# Mutations in a nanobody designed against a bacterial chemotaxis protein

The target was a chemotaxis protein from Alphaproteobacteria, possibly a single domain of it, and the binder was a 126-residue nanobody. All structures and binding effects described here were predicted by computation, and none was measured in a laboratory.

Target sequence: MILPERVLTFTLGGEGFAIDAQCVREILEVPAITRVPGAPPFADGLVNVRGAIVPLADLSVAFDLERTCPDHEDTRVIVIETLVADEPATIGILAEKVNNVIAMDGVTVEAAPPVGMKWRSDFITGIARRDGRFVILPDLARILAEHLAQSAHA

Starting nanobody sequence: EVQLVESGGGLVQPGGSLRLSCAASGRTFENANTAWFRQAPGQEREFVAGINGITEKTLYADSVRGRFTNSRDNSKNTLYLQMNSLRAEDTAVYYCAALEYYSVDISTDPDDFDYWGQGTLVTVSS

The site centred on the target's Arg25–Leu28 strand and its flanking residues, Val24 and Glu29, which faced the binder's CDR3. CDR1 and CDR2 reached neighbouring target residues, including Arg76, Asn99 and Val101. Numbering is sequential along each chain and follows no antibody scheme. All mutations were in the binder, and each variant was built on and compared with the reference, the best design up to that point.

## 1. Y102W

With Y102W, the binder was predicted to grip the target less well than the starting design. Its CDR3 Tyr102 had lain along target residues Val24 to Ile27, sharing a backbone hydrogen bond with Ile27. The tryptophan variant could not be placed reliably, perhaps because the larger ring did not fit this surface. Tyr102 was kept.

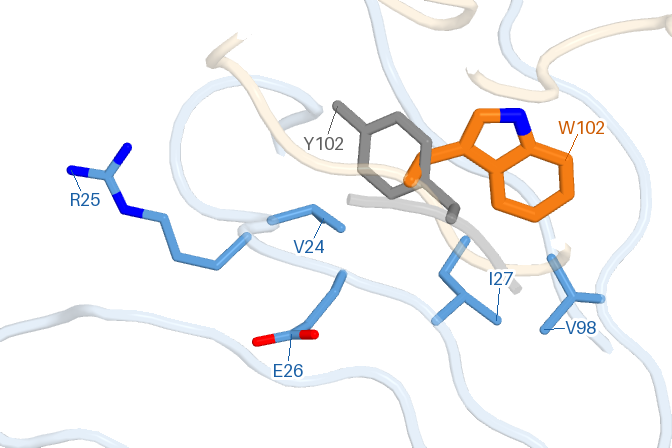
Y102W beside target Val24, Arg25, Glu26 and Ile27, with the old side chain gray, the new one orange and target residues blue, as in all close-ups. Dashes in these pictures mark polar contacts in a single prediction; the discussion ignores those that don't recur across predictions.

## 2. Y102F and V104N

When Y102F and V104N were introduced, predicted binding weakened. Binder Val104 had rested against target Arg25 and paired with its backbone, extending the CDR3 contact made by Tyr102. No dependable bound structure emerged, so the loss of the tyrosine hydroxyl could not be separated from the polar replacement of valine. Neither mutation was retained.

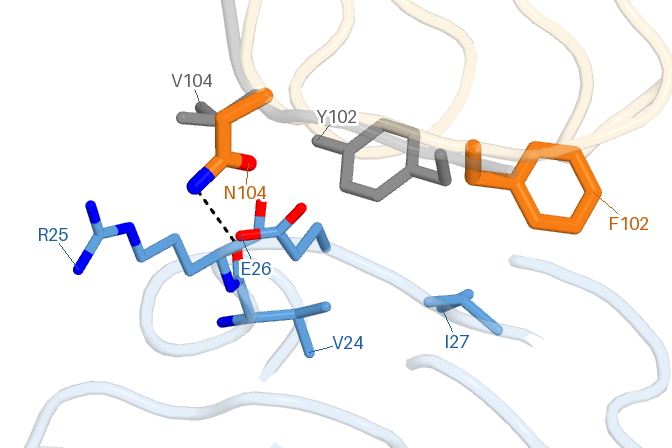
Y102F and V104N with target Val24, Arg25, Glu26 and Ile27.

## 3. N31L

Given N31L, the variant was expected to surpass the reference in binding. In CDR1, Asn31 had hydrogen-bonded to the backbone of target Asn99, whereas leucine packed against target Val101. Covering that nonpolar side chain probably outweighed both the lost bond and a lost contact between binder Ile54 and target Ile27. This variant became the reference.

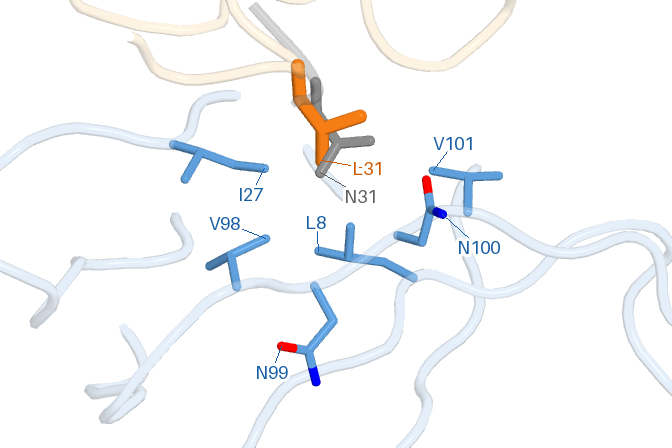
N31L among target Leu8, Ile27, Val98, Asn99, Asn100 and Val101.

## 4. F29R and I54L

When the binder carried F29R and I54L, its computed affinity fell sharply. In the reference, CDR1 Phe29 touched target Ile27, and CDR2 Ile54 touched target Val24 and Val101. The variant had no trustworthy binding mode. A charge beside a nonpolar surface, altered branching at binder position 54, or both could have been responsible. The pair was discarded.

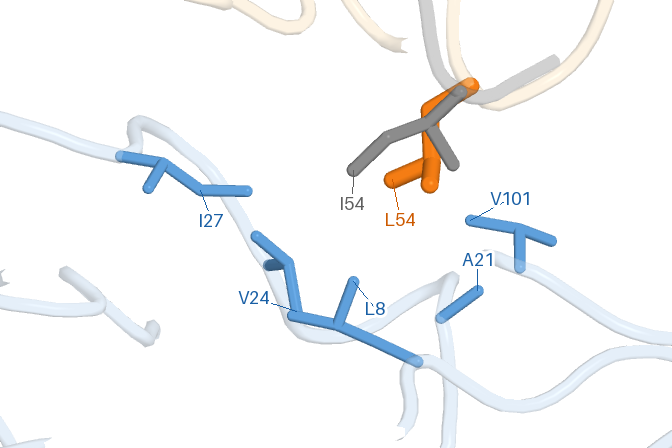
I54L near target Leu8, Ala21, Val24, Ile27 and Val101.

## 5. R27Y

The R27Y variant's modelled grip was looser than the reference's. CDR1 Arg27 had formed a salt bridge with Asp74 in a target loop, but tyrosine found no lasting partner. Binder Leu31 gained contacts with target Leu8 and Asn100, while binder Tyr101 lost a hydrogen bond to target Arg50. The acidic loop appeared to suit a positive charge, and Arg27 stayed.

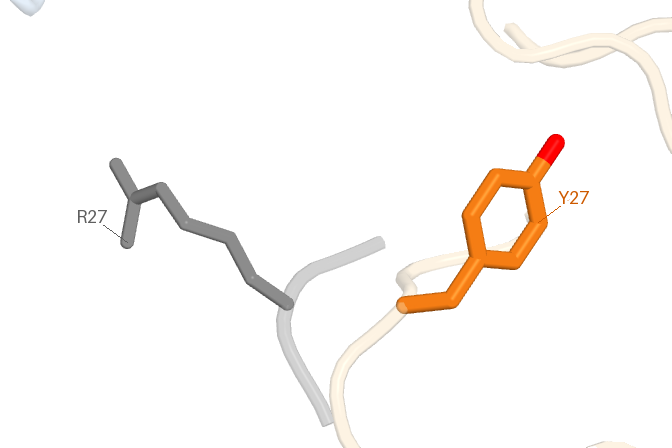
R27Y, with the old binder laid onto the new pose and no target residue close enough to be drawn.

## 6. R27F and Y101K

Together, R27F and Y101K lowered predicted affinity. The salt bridge to target Asp74 disappeared again. In CDR3, Tyr101 had packed against target Leu28 and Arg50 and hydrogen-bonded to the latter, whereas lysine made no persistent contact. New contacts with target Arg6, Ala21 and Asn100 apparently did not compensate. Either mutation could have caused the decline, and both were dropped.

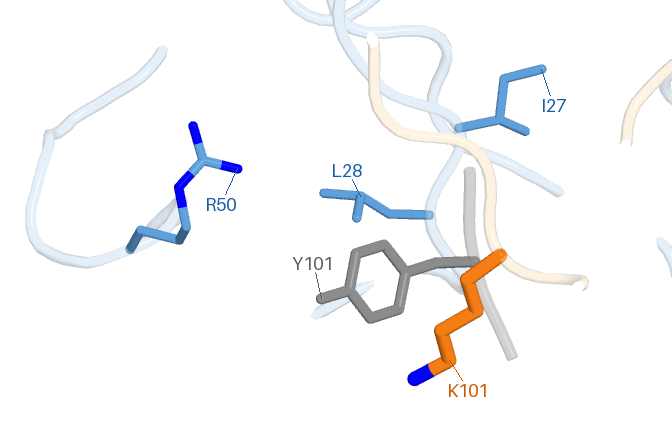
Y101K with target Ile27, Leu28 and Arg50.

## 7. E100K and S103H

With E100K and S103H, the binder was predicted to grip the target better. CDR3 Glu100 had sat near the like charge of target Glu29, and lysine turned this into a salt bridge. Binder Ser103 had only grazed the target, whereas histidine packed against target Glu26 and Arg50 and hydrogen-bonded to Arg50. Binder Tyr101 exchanged its own bond to Arg50 for bonds to target Glu29 and Arg76.

Both charge pairing and fuller packing plausibly helped, although their shares were not resolved. Both mutations entered the reference.

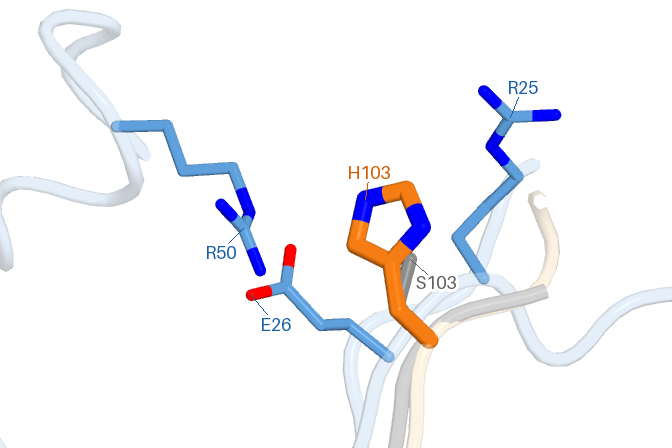
S103H beside target Arg25, Glu26 and Arg50.

## 8. H103E

When H103E was introduced, computed binding weakened. Glutamate replaced histidine's packing and hydrogen bond at target Arg50 with a salt bridge, but it also lay against the negatively charged target Glu26. Between these opposite charges, a largely neutral polar ring seemed a better match than an acid. His103 was retained.

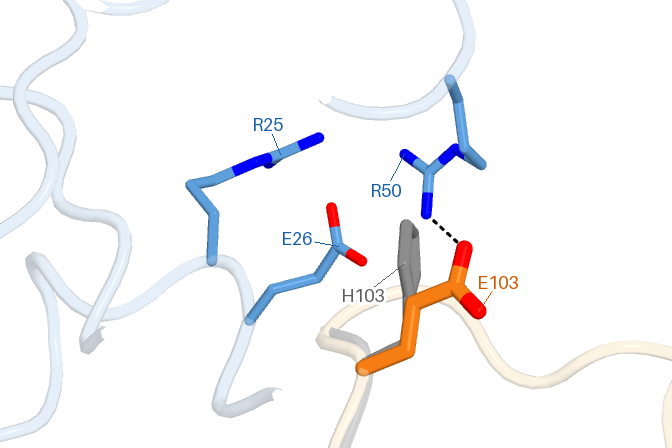
H103E beside target Arg25, Glu26 and Arg50.

## 9. L31F

Given L31F, the variant was expected to fall short of the reference. Binder Leu31 had contacted target Asn100 and Val101. Phenylalanine instead met target Ile27 and Val98, and binder Phe29 lost its contact with Ile27. The ring may have crowded its CDR1 neighbour, suggesting that shape mattered here as well as hydrophobicity. Leu31 remained.

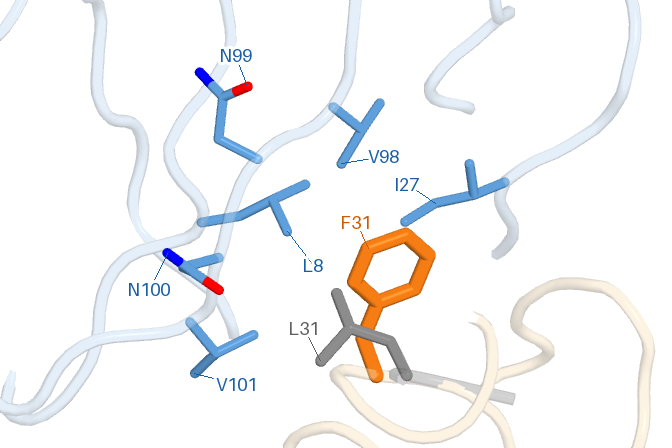
L31F among target Leu8, Ile27, Val98, Asn100 and Val101.

## 10. Y102T

When the binder carried Y102T, its predicted affinity dropped steeply. Threonine preserved the backbone hydrogen bond to target Ile27 but none of tyrosine's packing along the strand. Binder Leu31 and Ile54 both left target Val101, and binder Phe29 gained contacts with target Leu28, Glu29 and Arg76. Backbone pairing alone seemed insufficient to hold the original arrangement, and the mutation was rejected.

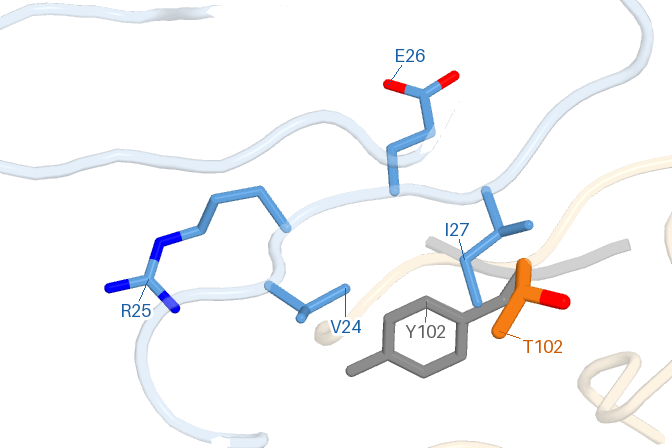
Y102T along target Val24, Arg25, Glu26 and Ile27.

## 11. I54Y and H103D

The modelled grip of the I54Y and H103D variant was far looser than before. Binder Ile54 had packed against target Val24 and Val101 while making a backbone hydrogen bond to target Arg6, and binder His103 had spanned target Glu26 and Arg50. The variant's position on the target was uncertain. Excess bulk in CDR2 and another acid near Glu26 were both possible causes. The reference was unchanged.

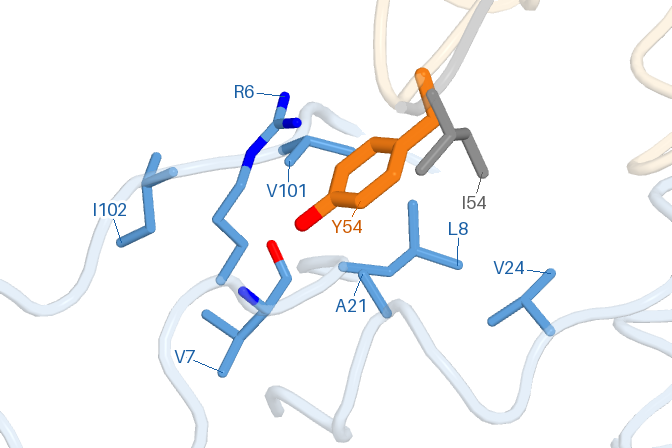
I54Y near target Arg6, Leu8, Ala21, Val24 and Val101, with the variant laid onto the earlier design's pose.

## 12. Y101L and Y102N

Combined, Y101L and Y102N greatly lowered predicted affinity. Binder Tyr101 had contacted target Ile27, Glu29 and Arg76, while Tyr102 covered the adjoining strand. With both rings removed, no convincing complex was obtained. The result was consistent with a need for broad aromatic packing in CDR3, but it isolated neither position. Both tyrosines were kept.

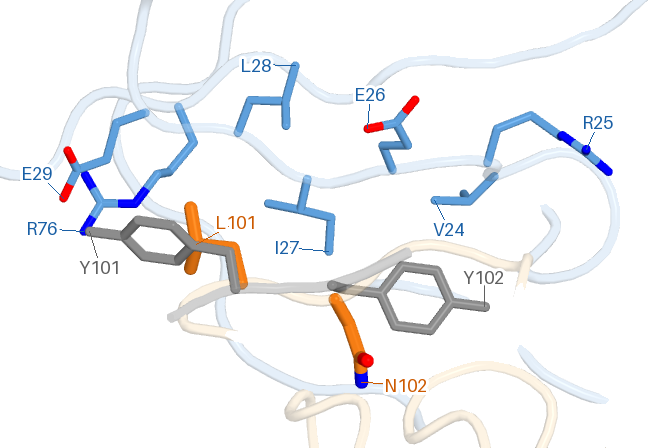
Y101L and Y102N with target residues Val24 to Glu29 and Arg76.

## 13. K100P and V104E

With K100P and V104E, the binder was predicted to grip the target much less well. Proline lost lysine's salt bridge to target Glu29 and made no stable contact of its own. Glutamate kept valine's packing and backbone bond with target Arg25 and added a salt bridge to it, while binder Phe29 lost target Ile27. Proline may also have distorted CDR3, but the effect of either mutation alone was unknown. Neither was carried forward.

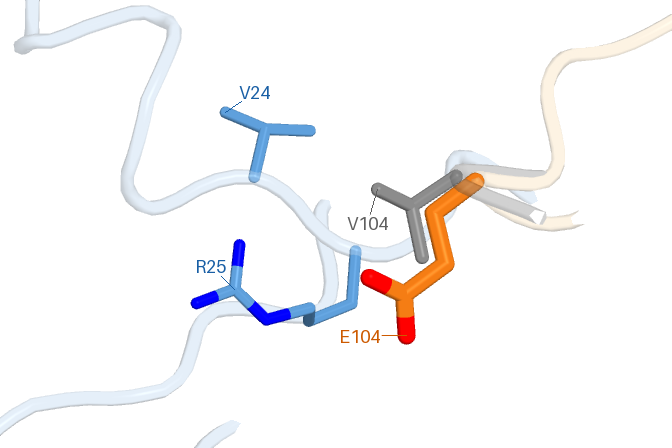
V104E next to target Val24 and Arg25.

## 14. L31T and V104S

When L31T and V104S were introduced, computed binding weakened greatly. Threonine touched target Ile27 instead of Asn100 and Val101, and binder Phe29 lost its own Ile27 contact. Serine retained the contacts with target Arg25, and binder Glu56 gained a salt bridge to target Arg6. The two smaller, polar side chains probably buried less nonpolar surface, although the contacts did not clearly explain so large a decline. Both mutations were set aside.

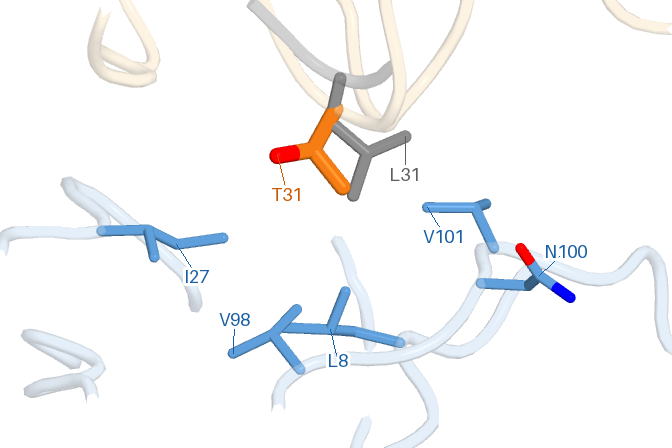
L31T among target Leu8, Ile27, Val98, Asn100 and Val101.

## 15. I54D and Y102D

Given I54D and Y102D, the variant was expected to fall far short of the reference. Binder Ile54 and Tyr102 had both packed against target Val24, with target Val101 and Ile27 as their respective further partners. The variant could not be positioned with confidence. Short, charged aspartates were probably costly to bury against these nonpolar residues, and the pair was not adopted.

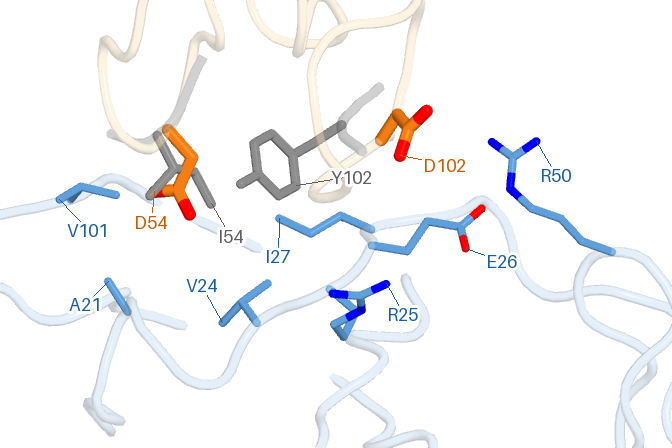
I54D and Y102D near target Val24, Glu26, Ile27 and Val101, with the variant laid onto the earlier design's pose.

## 16. Y101E

When the binder carried Y101E, its predicted affinity fell. Tyrosine had packed against target Ile27, Glu29 and Arg76 and hydrogen-bonded to the last two. Glutamate touched target Leu28 and bonded to the backbone of Glu29, but brought its charge close to that residue's acidic side chain. Binder Phe29 also lost target Ile27. Repulsion and the missing ring were the likely costs, and Tyr101 stayed.

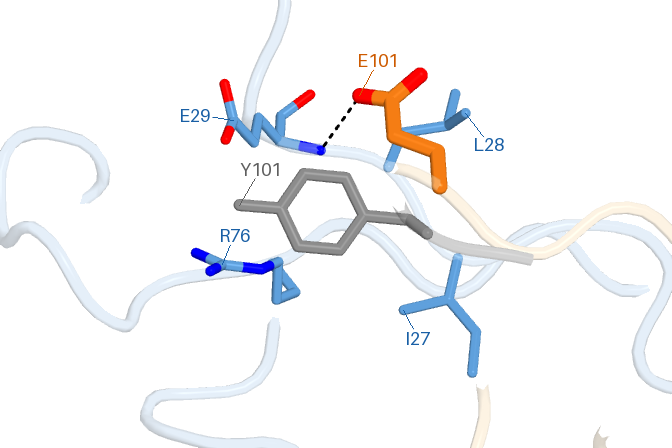
Y101E with target Ile27, Leu28, Glu29 and Arg76.

## 17. F29V and T55W

The modelled grip of the F29V and T55W variant was about as tight as before. Valine gave up the contacts of binder Phe29 with target Ile27 and Val98. In CDR2, Thr55 had only brushed target Arg6, whereas tryptophan spread over target Glu5, Arg6, Ala21 and Gln22. A gain in one loop may have offset a loss in the other, or both effects may have been small. The reference was kept.

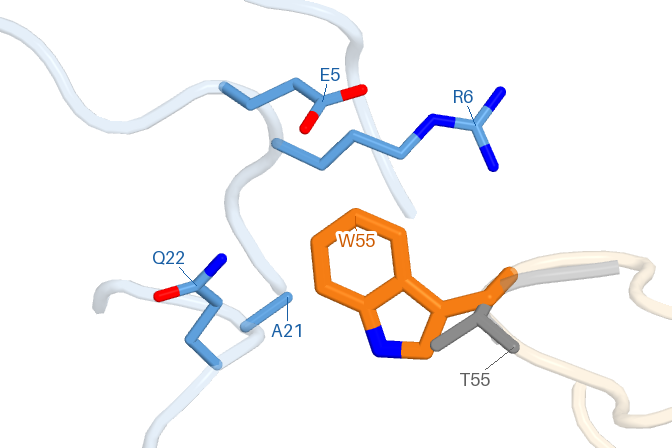
T55W with target Glu5, Arg6, Ala21 and Gln22.

## 18. E30N and Y101F

Together, E30N and Y101F raised predicted affinity. CDR1 Glu30 had made only marginal contact with target Asn100, whereas asparagine hydrogen-bonded to it. Phenylalanine lacked tyrosine's hydrogen bonds to target Glu29 and Arg76 but still packed against both, and it touched target Leu28 in place of Ile27. The hydroxyl thus seemed dispensable in this combination, although neither mutation could be credited alone. Both were adopted.

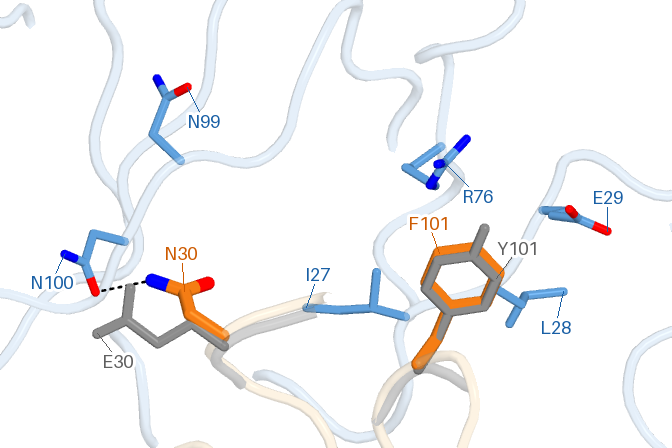
Y101F and E30N with target Leu28, Glu29, Arg76, Asn99 and Asn100.

## Final design and the target's preferences

Variant 18 was the best design overall, carrying E30N, N31L, E100K, S103H and Y101F. It was predicted to bind far better than the starting nanobody, and its interface was modelled with confidence.

Final sequence: EVQLVESGGGLVQPGGSLRLSCAASGRTFNLANTAWFRQAPGQEREFVAGINGITEKTLYADSVRGRFTNSRDNSKNTLYLQMNSLRAEDTAVYYCAALKFYHVDISTDPDDFDYWGQGTLVTVSS

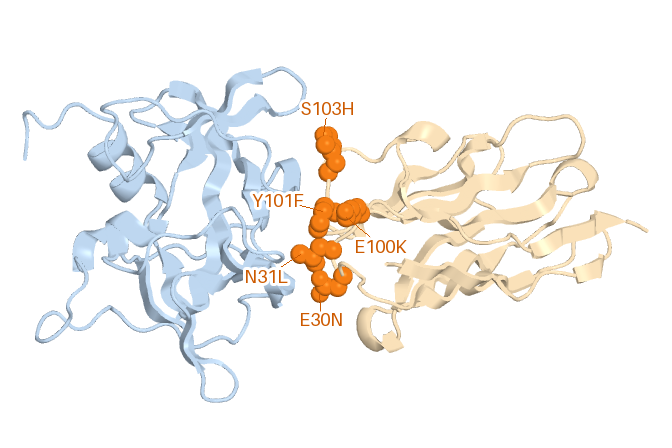
The final complex, with the target pale blue, the binder pale orange and the side chains that differ from the start shown as orange spheres.

The predictions favored a CDR3 that paired with the backbone of target Arg25 and Ile27 and covered that strand with side chains. Binder Tyr102 was central, since both larger and smaller replacements fared worse. Beside it, the favored binder residues were an aromatic ring at 101, against target Leu28, Glu29 and Arg76, and valine at 104, whose replacements were tested only in pairs.

On the nonpolar patch, the predictions favored medium-sized aliphatic residues: binder Leu31 against target Val101 and, on evidence from paired mutations, binder Ile54 against target Val24 and Val101. Binder Phe29 added packing on target Ile27 and Val98. Around this core, the preferred designs placed binder Arg27 by target Glu73 and Asp74, Lys100 by target Glu29, His103 across target Glu26 and Arg50, and Asn30 by target Asn100.

The predictions disfavored acids near target Glu26 or Glu29, loss of the positive charge facing target Asp74, and bulkier or polar residues on the nonpolar patch. A new salt bridge was not enough to improve predicted binding when it came with nearby repulsion or the loss of established contacts.